A Nanobody at the Nonpolar Face of a Sorting Domain

An exposed patch of nonpolar side chains poses a problem of fit: a binder has to displace water from it while accommodating the charges and backbone polar groups around its rim. The target here, a secretion system C-terminal sorting domain-containing protein from unclassified Flavobacteriaceae, presented such a patch across its strands and an adjoining loop.

Target sequence: MSCLGLAAQQEAVESFNKNSEEKLAFQLYPNPMTGNTLNIVSDHTGLMSVLVVNILGEVVYETTTYEHFITPNNLKAGIYIVKIMRGGRQGLGRLVVP

Starting nanobody (VHH): EVQLLESGGGEVQPGGSLRLSCAASGFTVSSVLMSWYRQAPGKQREWVSIIFLKGFTFYAESVKGRFTISRDNAKNTLYLQMSSLRAEDTAVYYCARLKELLSDDFDNDGDYWGQGTLVTVKP

The predicted pose of the binder on its target:
Amino acid sequence: MSCLGLAAQQEAVESFNKNSEEKLAFQLYPNPMTGNTLNIVSDHTGLMSVLVVNILGEVVYETTTYEHFITPNNLKAGIYIVKIMRGGRQGLGRLVVP
Amino acid sequence: EVQLLESGGGEVQPGGSLRLSCAASGFTVSSVLMSWYRQAPGKQREWVSIIFLKGFTFYAESVKGRFTISRDNAKNTLYLQMSSLRAEDTAVYYCARLKELLSDDFDNDGDYWGQGTLVTVKP
Repeated sequence: MSCLGLAAQQEAVESFNKNSEEKLAFQLYPNPMTGNTLNIVSDHTGLMSVLVVNILGEVVYETTTYEHFITPNNLKAGIYIVKIMRGGRQGLGRLVVP
Repeated sequence: EVQLLESGGGEVQPGGSLRLSCAASGFTVSSVLMSWYRQAPGKQREWVSIIFLKGFTFYAESVKGRFTISRDNAKNTLYLQMSSLRAEDTAVYYCARLKELLSDDFDNDGDYWGQGTLVTVKP
């Protein structure tokens, strides 16, 4: 039943995506990241999936949370791409770690 | 003298496939973040796909499962294999080299852009 319910929910999500061409609007701060906490403030709420990837494409942090922040401890200095999924929308942004 | 030249666009029926190419010169495609973008008539340019230095890839949700970004380092060429094409995929497709200091506006993060290649999916 949940698989069939998921298929129906997927169809509804696709309909919303067709109508909004909207991306997840969000901000990351502090950026550059000067501590161990990165705030992610977006125009949608709910469960958020976050993937942090270095420029080589290696995943260095991954989490799913209802919070508006993540704590990716021990990131090496560098530039990262942050992929966020929330509310059926996707956001990509840059994170600088000094 | 960075140059990006897209090709492979054309007219196709719904459900069809096309392979876009982006020949690059003046830099090595595997040394930077490379992306495909598209712009439909009357709409803002939107990001489609990115390939990372070691070949990891991300896709916009609207094309995930249907499009595949790749590159041929020997030919210094970026590709976009498009399948299961739909009318809403009609757009001019651009290949771009992304800025070293990317912004939070990912749709506009190219510092060098090709001239574009038109893909038309007939309704």

Residues are numbered sequentially along each chain, without an antibody numbering scheme, and CDR1 to CDR3 denote the nanobody's variable loops. All structures and outcomes were computed, and none was confirmed by experiment. Each variant was made from the running best, initially the starting design.

1. The L101P+N108T variant, set against the running best, was a weaker predicted binder and was dropped. In the binder's CDR3, L101 had only grazed target R94, and N108 had made no lasting contact. The variant could not be placed reliably on the target. Proline removes a backbone NH and may have distorted the loop, but its effect was not separated from that of the threonine.

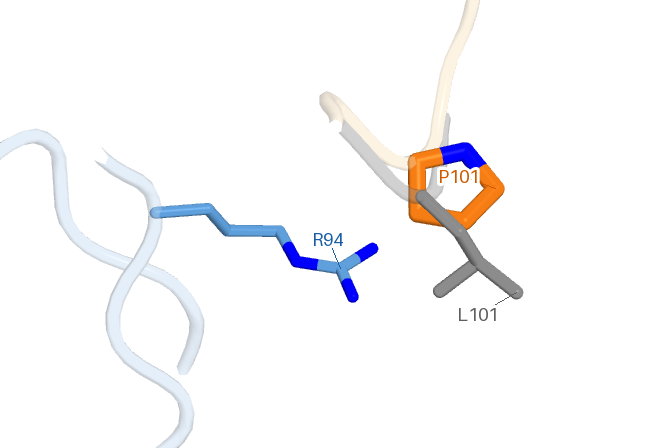
L101P is shown near target R94, with the old side chain gray, the new one orange and the target residue blue. Each close-up shows one of several predicted models, with close polar atoms joined by dashes; the text follows the consensus of the predictions, so the two can differ.

2. Against the running best, F58Y+D107V likely lost on predicted binding. Binder F58, in CDR2, had rested on target L51, V53 and K83, while binder D107, in CDR3, had formed a salt bridge with target K23. No dependable arrangement emerged for the variant. Either a hydroxyl brought against nonpolar surface or the removal of the charge pair could have been responsible.

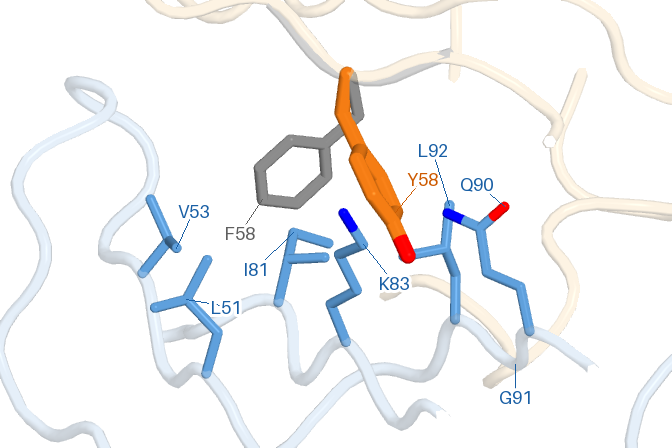
F58Y is overlaid on the earlier design's pose, among target L51, V53, I81, K83, Q90, G91 and L92.

3. As a result of D104E+F106V, predicted affinity toward the target was lost. In CDR3, binder F106 had covered target I81 and L92, whereas binder D104 had scarcely reached target L92. The new contacts were uncertain. Valine plausibly fell short of a surface that the ring had spanned, although the longer acid may also have contributed.

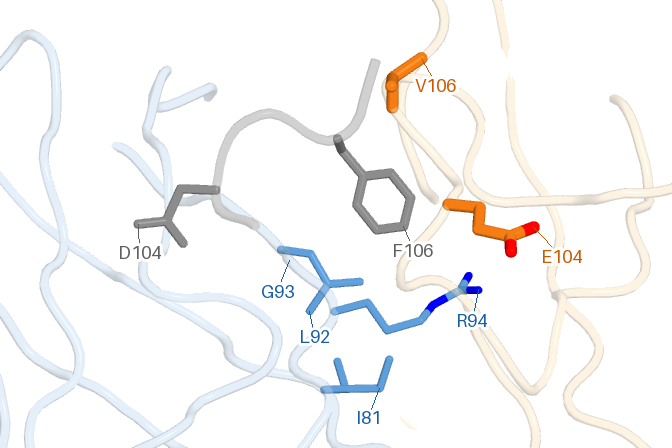
D104E+F106V is shown with target I81, L92, G93 and R94.

4. The L53M+S103E variant was modelled as a weaker binder than the running best. Binder L53, in CDR2, had lain against target I55 and L56 and shared a backbone hydrogen bond with I55. Binder S103, in CDR3, had just brushed target R94. Although glutamate might in principle pair with that arginine, the variant had no well-defined binding geometry, and the contacts left the loss unexplained.

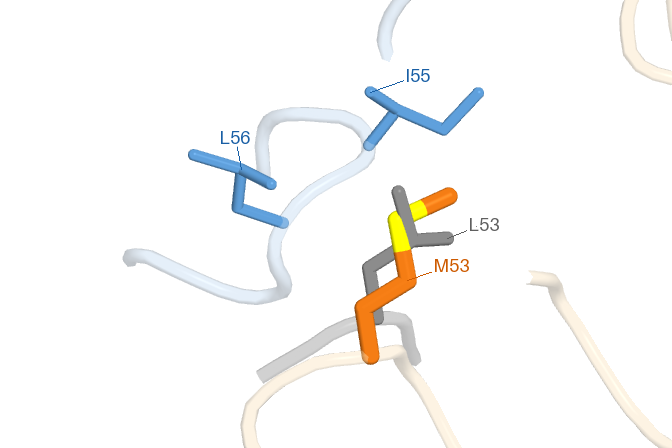
L53M is shown beside target I55 and L56.

5. G110A likely lost to the running best on computed binding. This CDR3 glycine had no persistent contact with the target, and the alanine variant could not be positioned with confidence, so contacts offered no explanation. Glycine permits backbone angles that alanine disfavors, and the loop may have depended on that freedom.

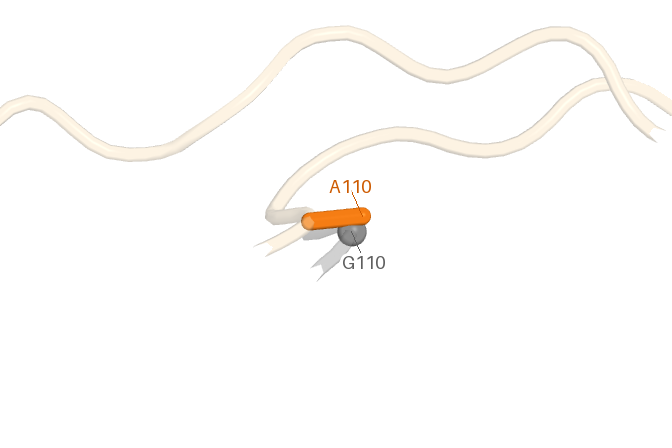
G110A is shown with no target residue close enough to be drawn.

6. With K54G+F56A, modelled affinity fell. In CDR2, binder K54 had leaned on target L56 and made a main-chain hydrogen bond to it, and binder F56 had lain over target G57. The variant's placement was unresolved. Trimming both side chains presumably removed packing surface, and glycine may also have loosened the loop that presented the hydrogen bond.

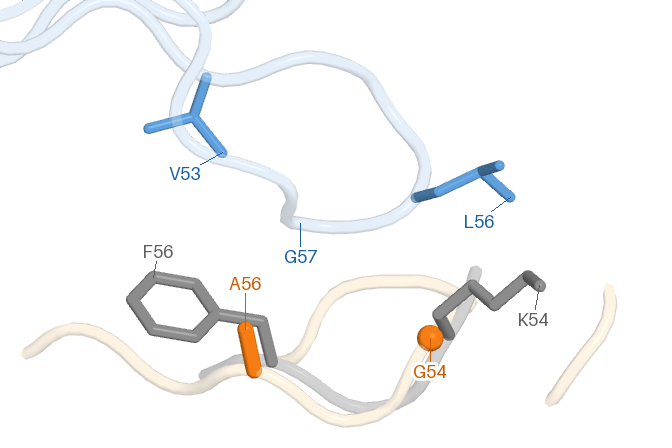
K54G+F56A is shown with target V53, L56 and G57.

7. The F52G+L102I variant was expected to bind more weakly than the running best, which remained the starting design. Binder F52, in CDR2, had nestled among target V53, I55, G57 and I81. Binder L102, in CDR3, had met target R94 through packing and a backbone hydrogen bond. No trustworthy complex was obtained. Removal of the ring from the nonpolar patch was a plausible cause, but the branched isoleucine could also have disturbed CDR3.

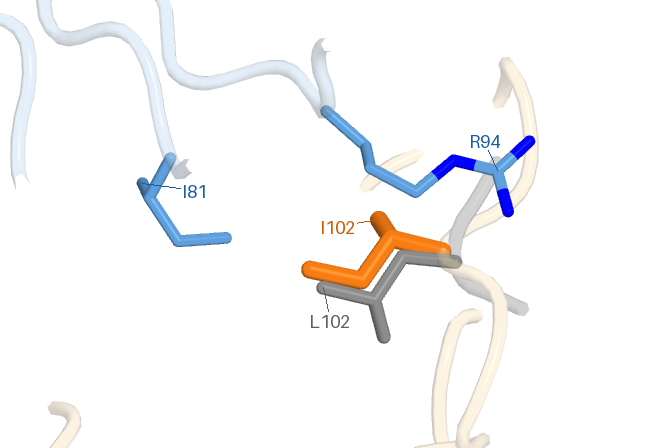
L102I is superimposed on the earlier design's pose, near target I81 and R94.

8. Against the running best, L53P+K54L likely won on predicted binding and was carried forward. Binder P53 kept contact with target L56 but gave up the packing and hydrogen bond with target I55. Binder L54 retained the backbone bond and packing with target L56 and also reached target E58. The nanobody shifted, bringing its F56 onto target L51 and V59 and its F58 onto target I81. Binder L102 lost its packing against target R94, and binder D107 its salt bridge with target K23. Proline may have stiffened CDR2 in a useful shape, though this variant alone could not apportion the credit.

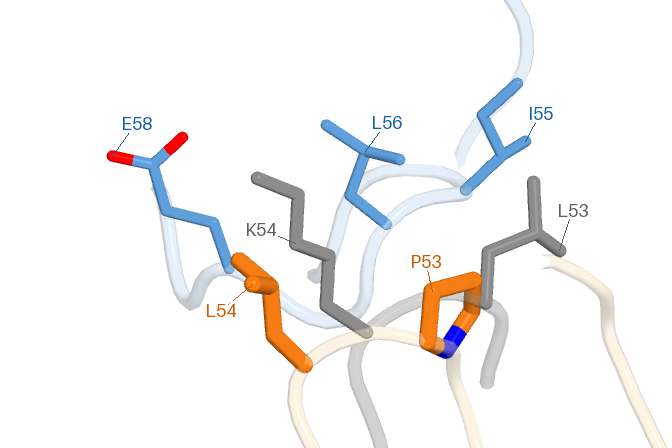
L53P+K54L is shown with target I55, L56 and E58.

9. As a result of P53L, much predicted affinity was lost, and proline was retained. Binder P53 had sat against target L56, but with leucine restored the complex became indeterminate. This reversal isolated the value of proline, at least next to binder L54. Since leucine offers more nonpolar surface, the advantage of proline probably lay in backbone shape.

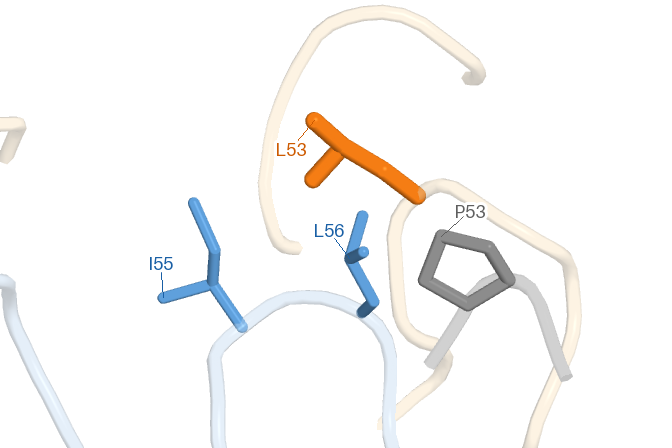
P53L is shown next to target I55 and L56.

10. The L54K variant, set against the running best, was a stronger predicted binder and replaced it. Binder K54 preserved the backbone bond to target L56 and the packing against target L56 and E58, and added a salt bridge with E58. Elsewhere, binder L33 met target I55 and binder F106 met target G93. Lysine apparently suited this rim because its hydrocarbon stem could pack while its tip paired with the acid. The running best now differed from the start by L53P alone.

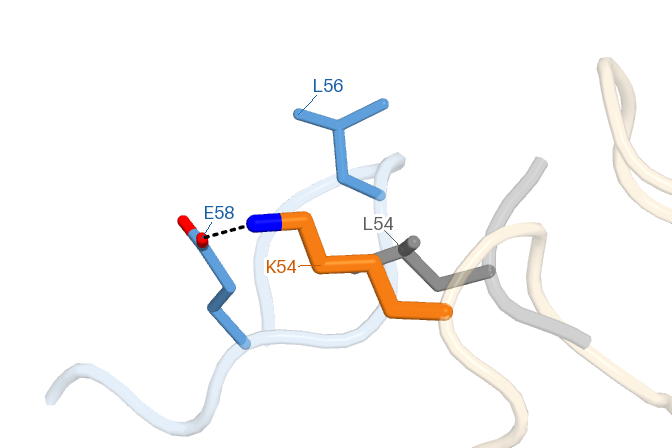
L54K is shown with target L56 and E58.

11. Against the running best, F106W likely lost on computed binding, and by a wide margin. Binder W106 still covered target I81 and L92 but no longer touched G93. The nanobody moved, separating its F58 from target L51 and its framework E61 from target Q90. In this sequence background, the larger ring seemed to be accommodated at the expense of contacts elsewhere.

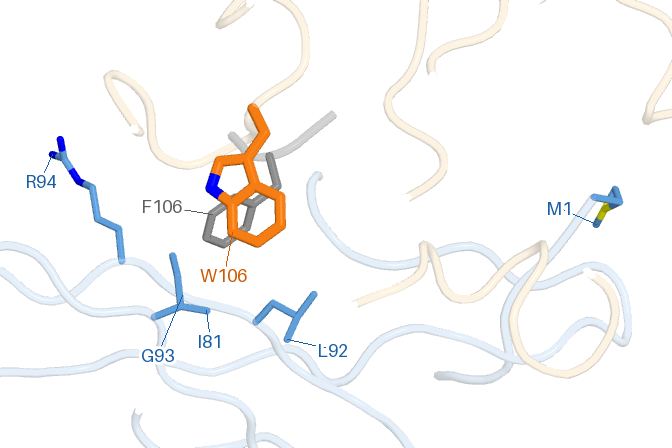
F106W is shown with target M1, I81, L92, G93 and R94.

12. As a result of F56L, predicted affinity was gained, and the mutation was kept. Binder F56 had touched target L51, V53, G57 and V59, of which leucine retained only V53 and G57. Nearby, binder F58 exchanged contact with target I81 for contact with target V53. A smaller side chain that remained nonpolar may have let CDR2 settle more comfortably, even though it covered less of the target.

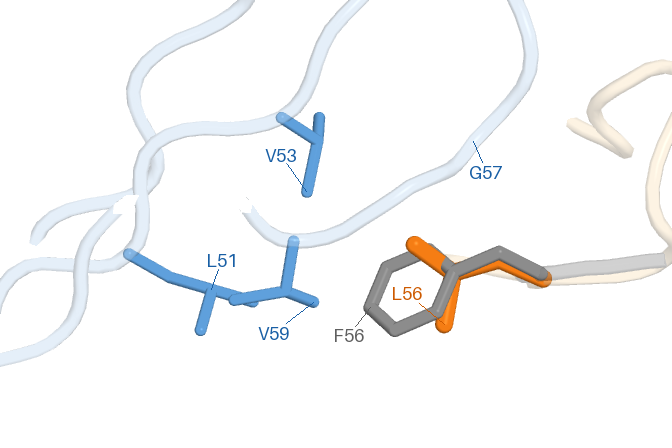
F56L is shown among target L51, V53, G57 and V59.

13. The F106W+D109N variant was modelled as a stronger binder than the running best and succeeded it. Binder W106 lay on target I81 and L92, as phenylalanine had, and CDR3 position 109 made no stable contact before or after. Binder E61 gained contact with target E22, and binder L101 a backbone hydrogen bond to target R94. Tryptophan had fared badly in variant 11, so its effect appeared to depend on context. The intervening F56L or the loss of charge at position 109 may have accommodated it, or D109N may simply have outweighed its cost.

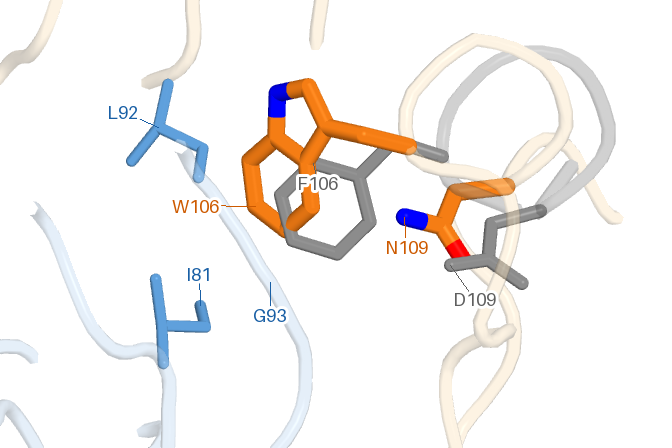
F106W+D109N is shown with target I81, L92 and G93.

14. F58Q+L101E likely lost heavily to the running best on predicted binding. Binder F58 had spread across target L51, V53, K83 and L92, whereas glutamine offered only a hydrogen bond to K83. Binder L101 had packed against target I79 and bonded through its backbone to R94, whereas glutamate hardly reached either. Both mutations put polar groups where nonpolar packing had been, and the new hydrogen bond apparently did not compensate. Their separate costs were unknown.

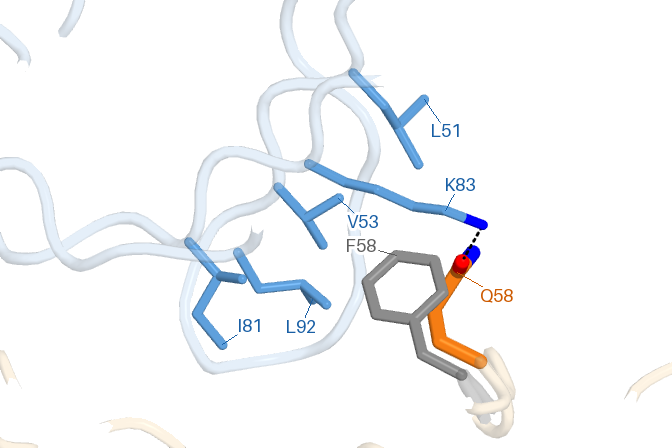
F58Q is shown with target L51, V53, I81, K83 and L92.

15. With D104W, a large amount of modelled affinity was lost. Binder D104, marginal in the starting design, had by now formed a salt bridge with target R94. Tryptophan merely skimmed that arginine, and the contacts of binder L33 with target I55 and binder E61 with target E22 disappeared. Charge pairing seemed to serve this edge better than aromatic bulk.

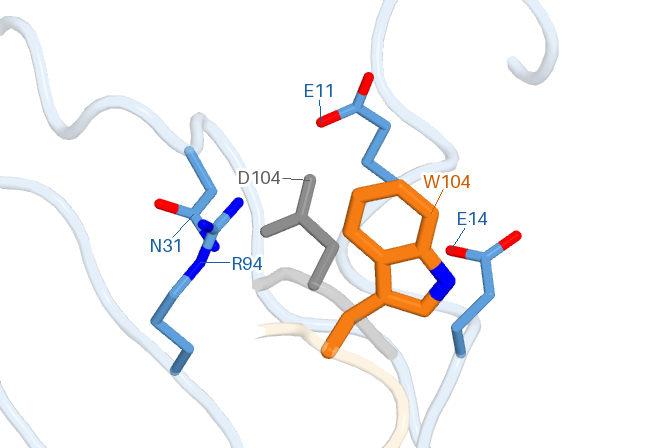
D104W is shown with target E11, E14, N31 and R94.

16. The L33F variant, set against the running best, was a far weaker predicted binder. Binder L33, in CDR1, had rested against I55 in the target's loop, and with phenylalanine no credible binding arrangement was found. Because both side chains are nonpolar, the likelier difficulty was the size and shape of the rigid ring.

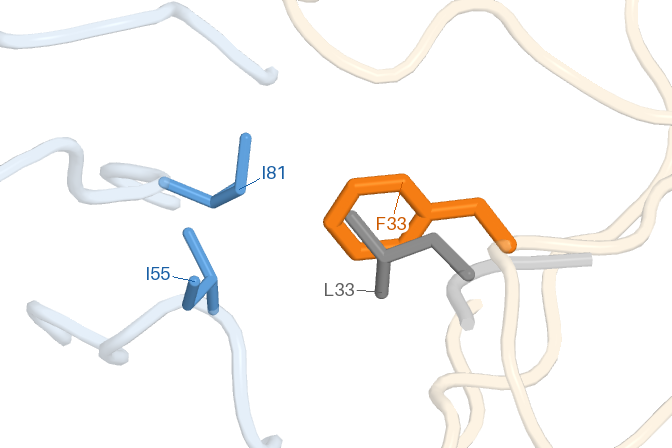
L33F is shown near target I55 and I81.

17. Against the running best, P53Y+K54W likely lost on computed binding by a large margin. Binder P53 and K54 had both pressed against target L56, with lysine also supplying the backbone bond to it and the salt bridge to target E58. The variant's contacts could not be assigned reliably. It removed the proline constraint and the positive charge while adding bulky rings, and any of these changes could have spoiled the fit.

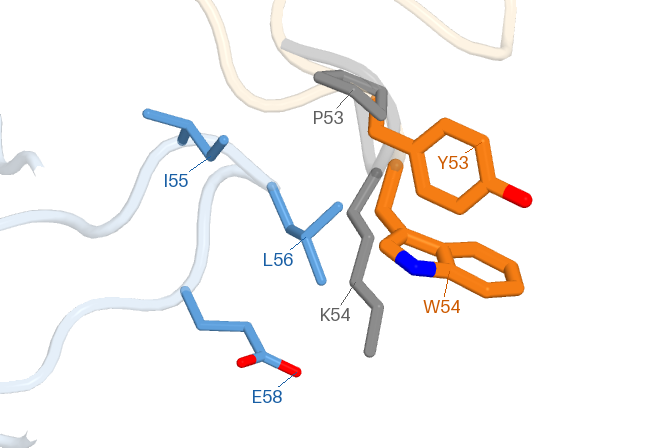
P53Y+K54W is laid onto the earlier design's pose, beside target I55, L56 and E58.

The best design overall was variant 13, which carried L53P+F56L+F106W+D109N. It was predicted to bind far better than the starting nanobody, and its interface was modelled with confidence.

Final sequence: EVQLLESGGGEVQPGGSLRLSCAASGFTVSSVLMSWYRQAPGKQREWVSIIFPKGLTFYAESVKGRFTISRDNAKNTLYLQMSSLRAEDTAVYYCARLKELLSDDWDNNGDYWGQGTLVTVKP

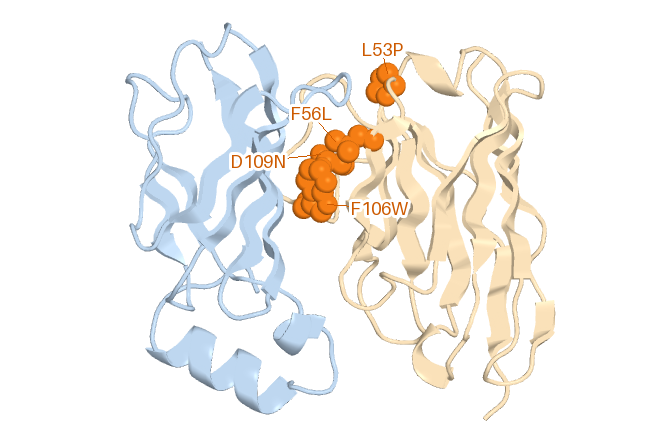
The whole final complex is shown with the target pale blue, the binder pale orange and the side chains that differ from the start as orange spheres.

For this target, the predictions favored closely fitted nonpolar side chains over the central patch. Binder F52 lay among target V53, I55 and I81, and binder F58 spanned target L51, V53, K83 and L92. Binder L101 and L102 covered target I79 and made backbone hydrogen bonds to R94. These positions were only mutated alongside others, so their individual importance remained an inference. Binder position 106 appeared to need an aromatic ring over target I81 and L92, with tryptophan succeeding only in the company of F56L and D109N. The binder's framework W47 also covered target L92 but was never varied.

At the target's loop and charged rim, the predictions favored proline at binder position 53, lysine at 54 to pair with target E58, and aspartate at 104 to pair with target R94. They preferred leucine to phenylalanine at binder positions 33 and 56, and glycine to alanine at 110. They argued against cutting the nonpolar contact residues down to very small side chains, replacing them with polar ones, or trading a salt bridge for aromatic bulk.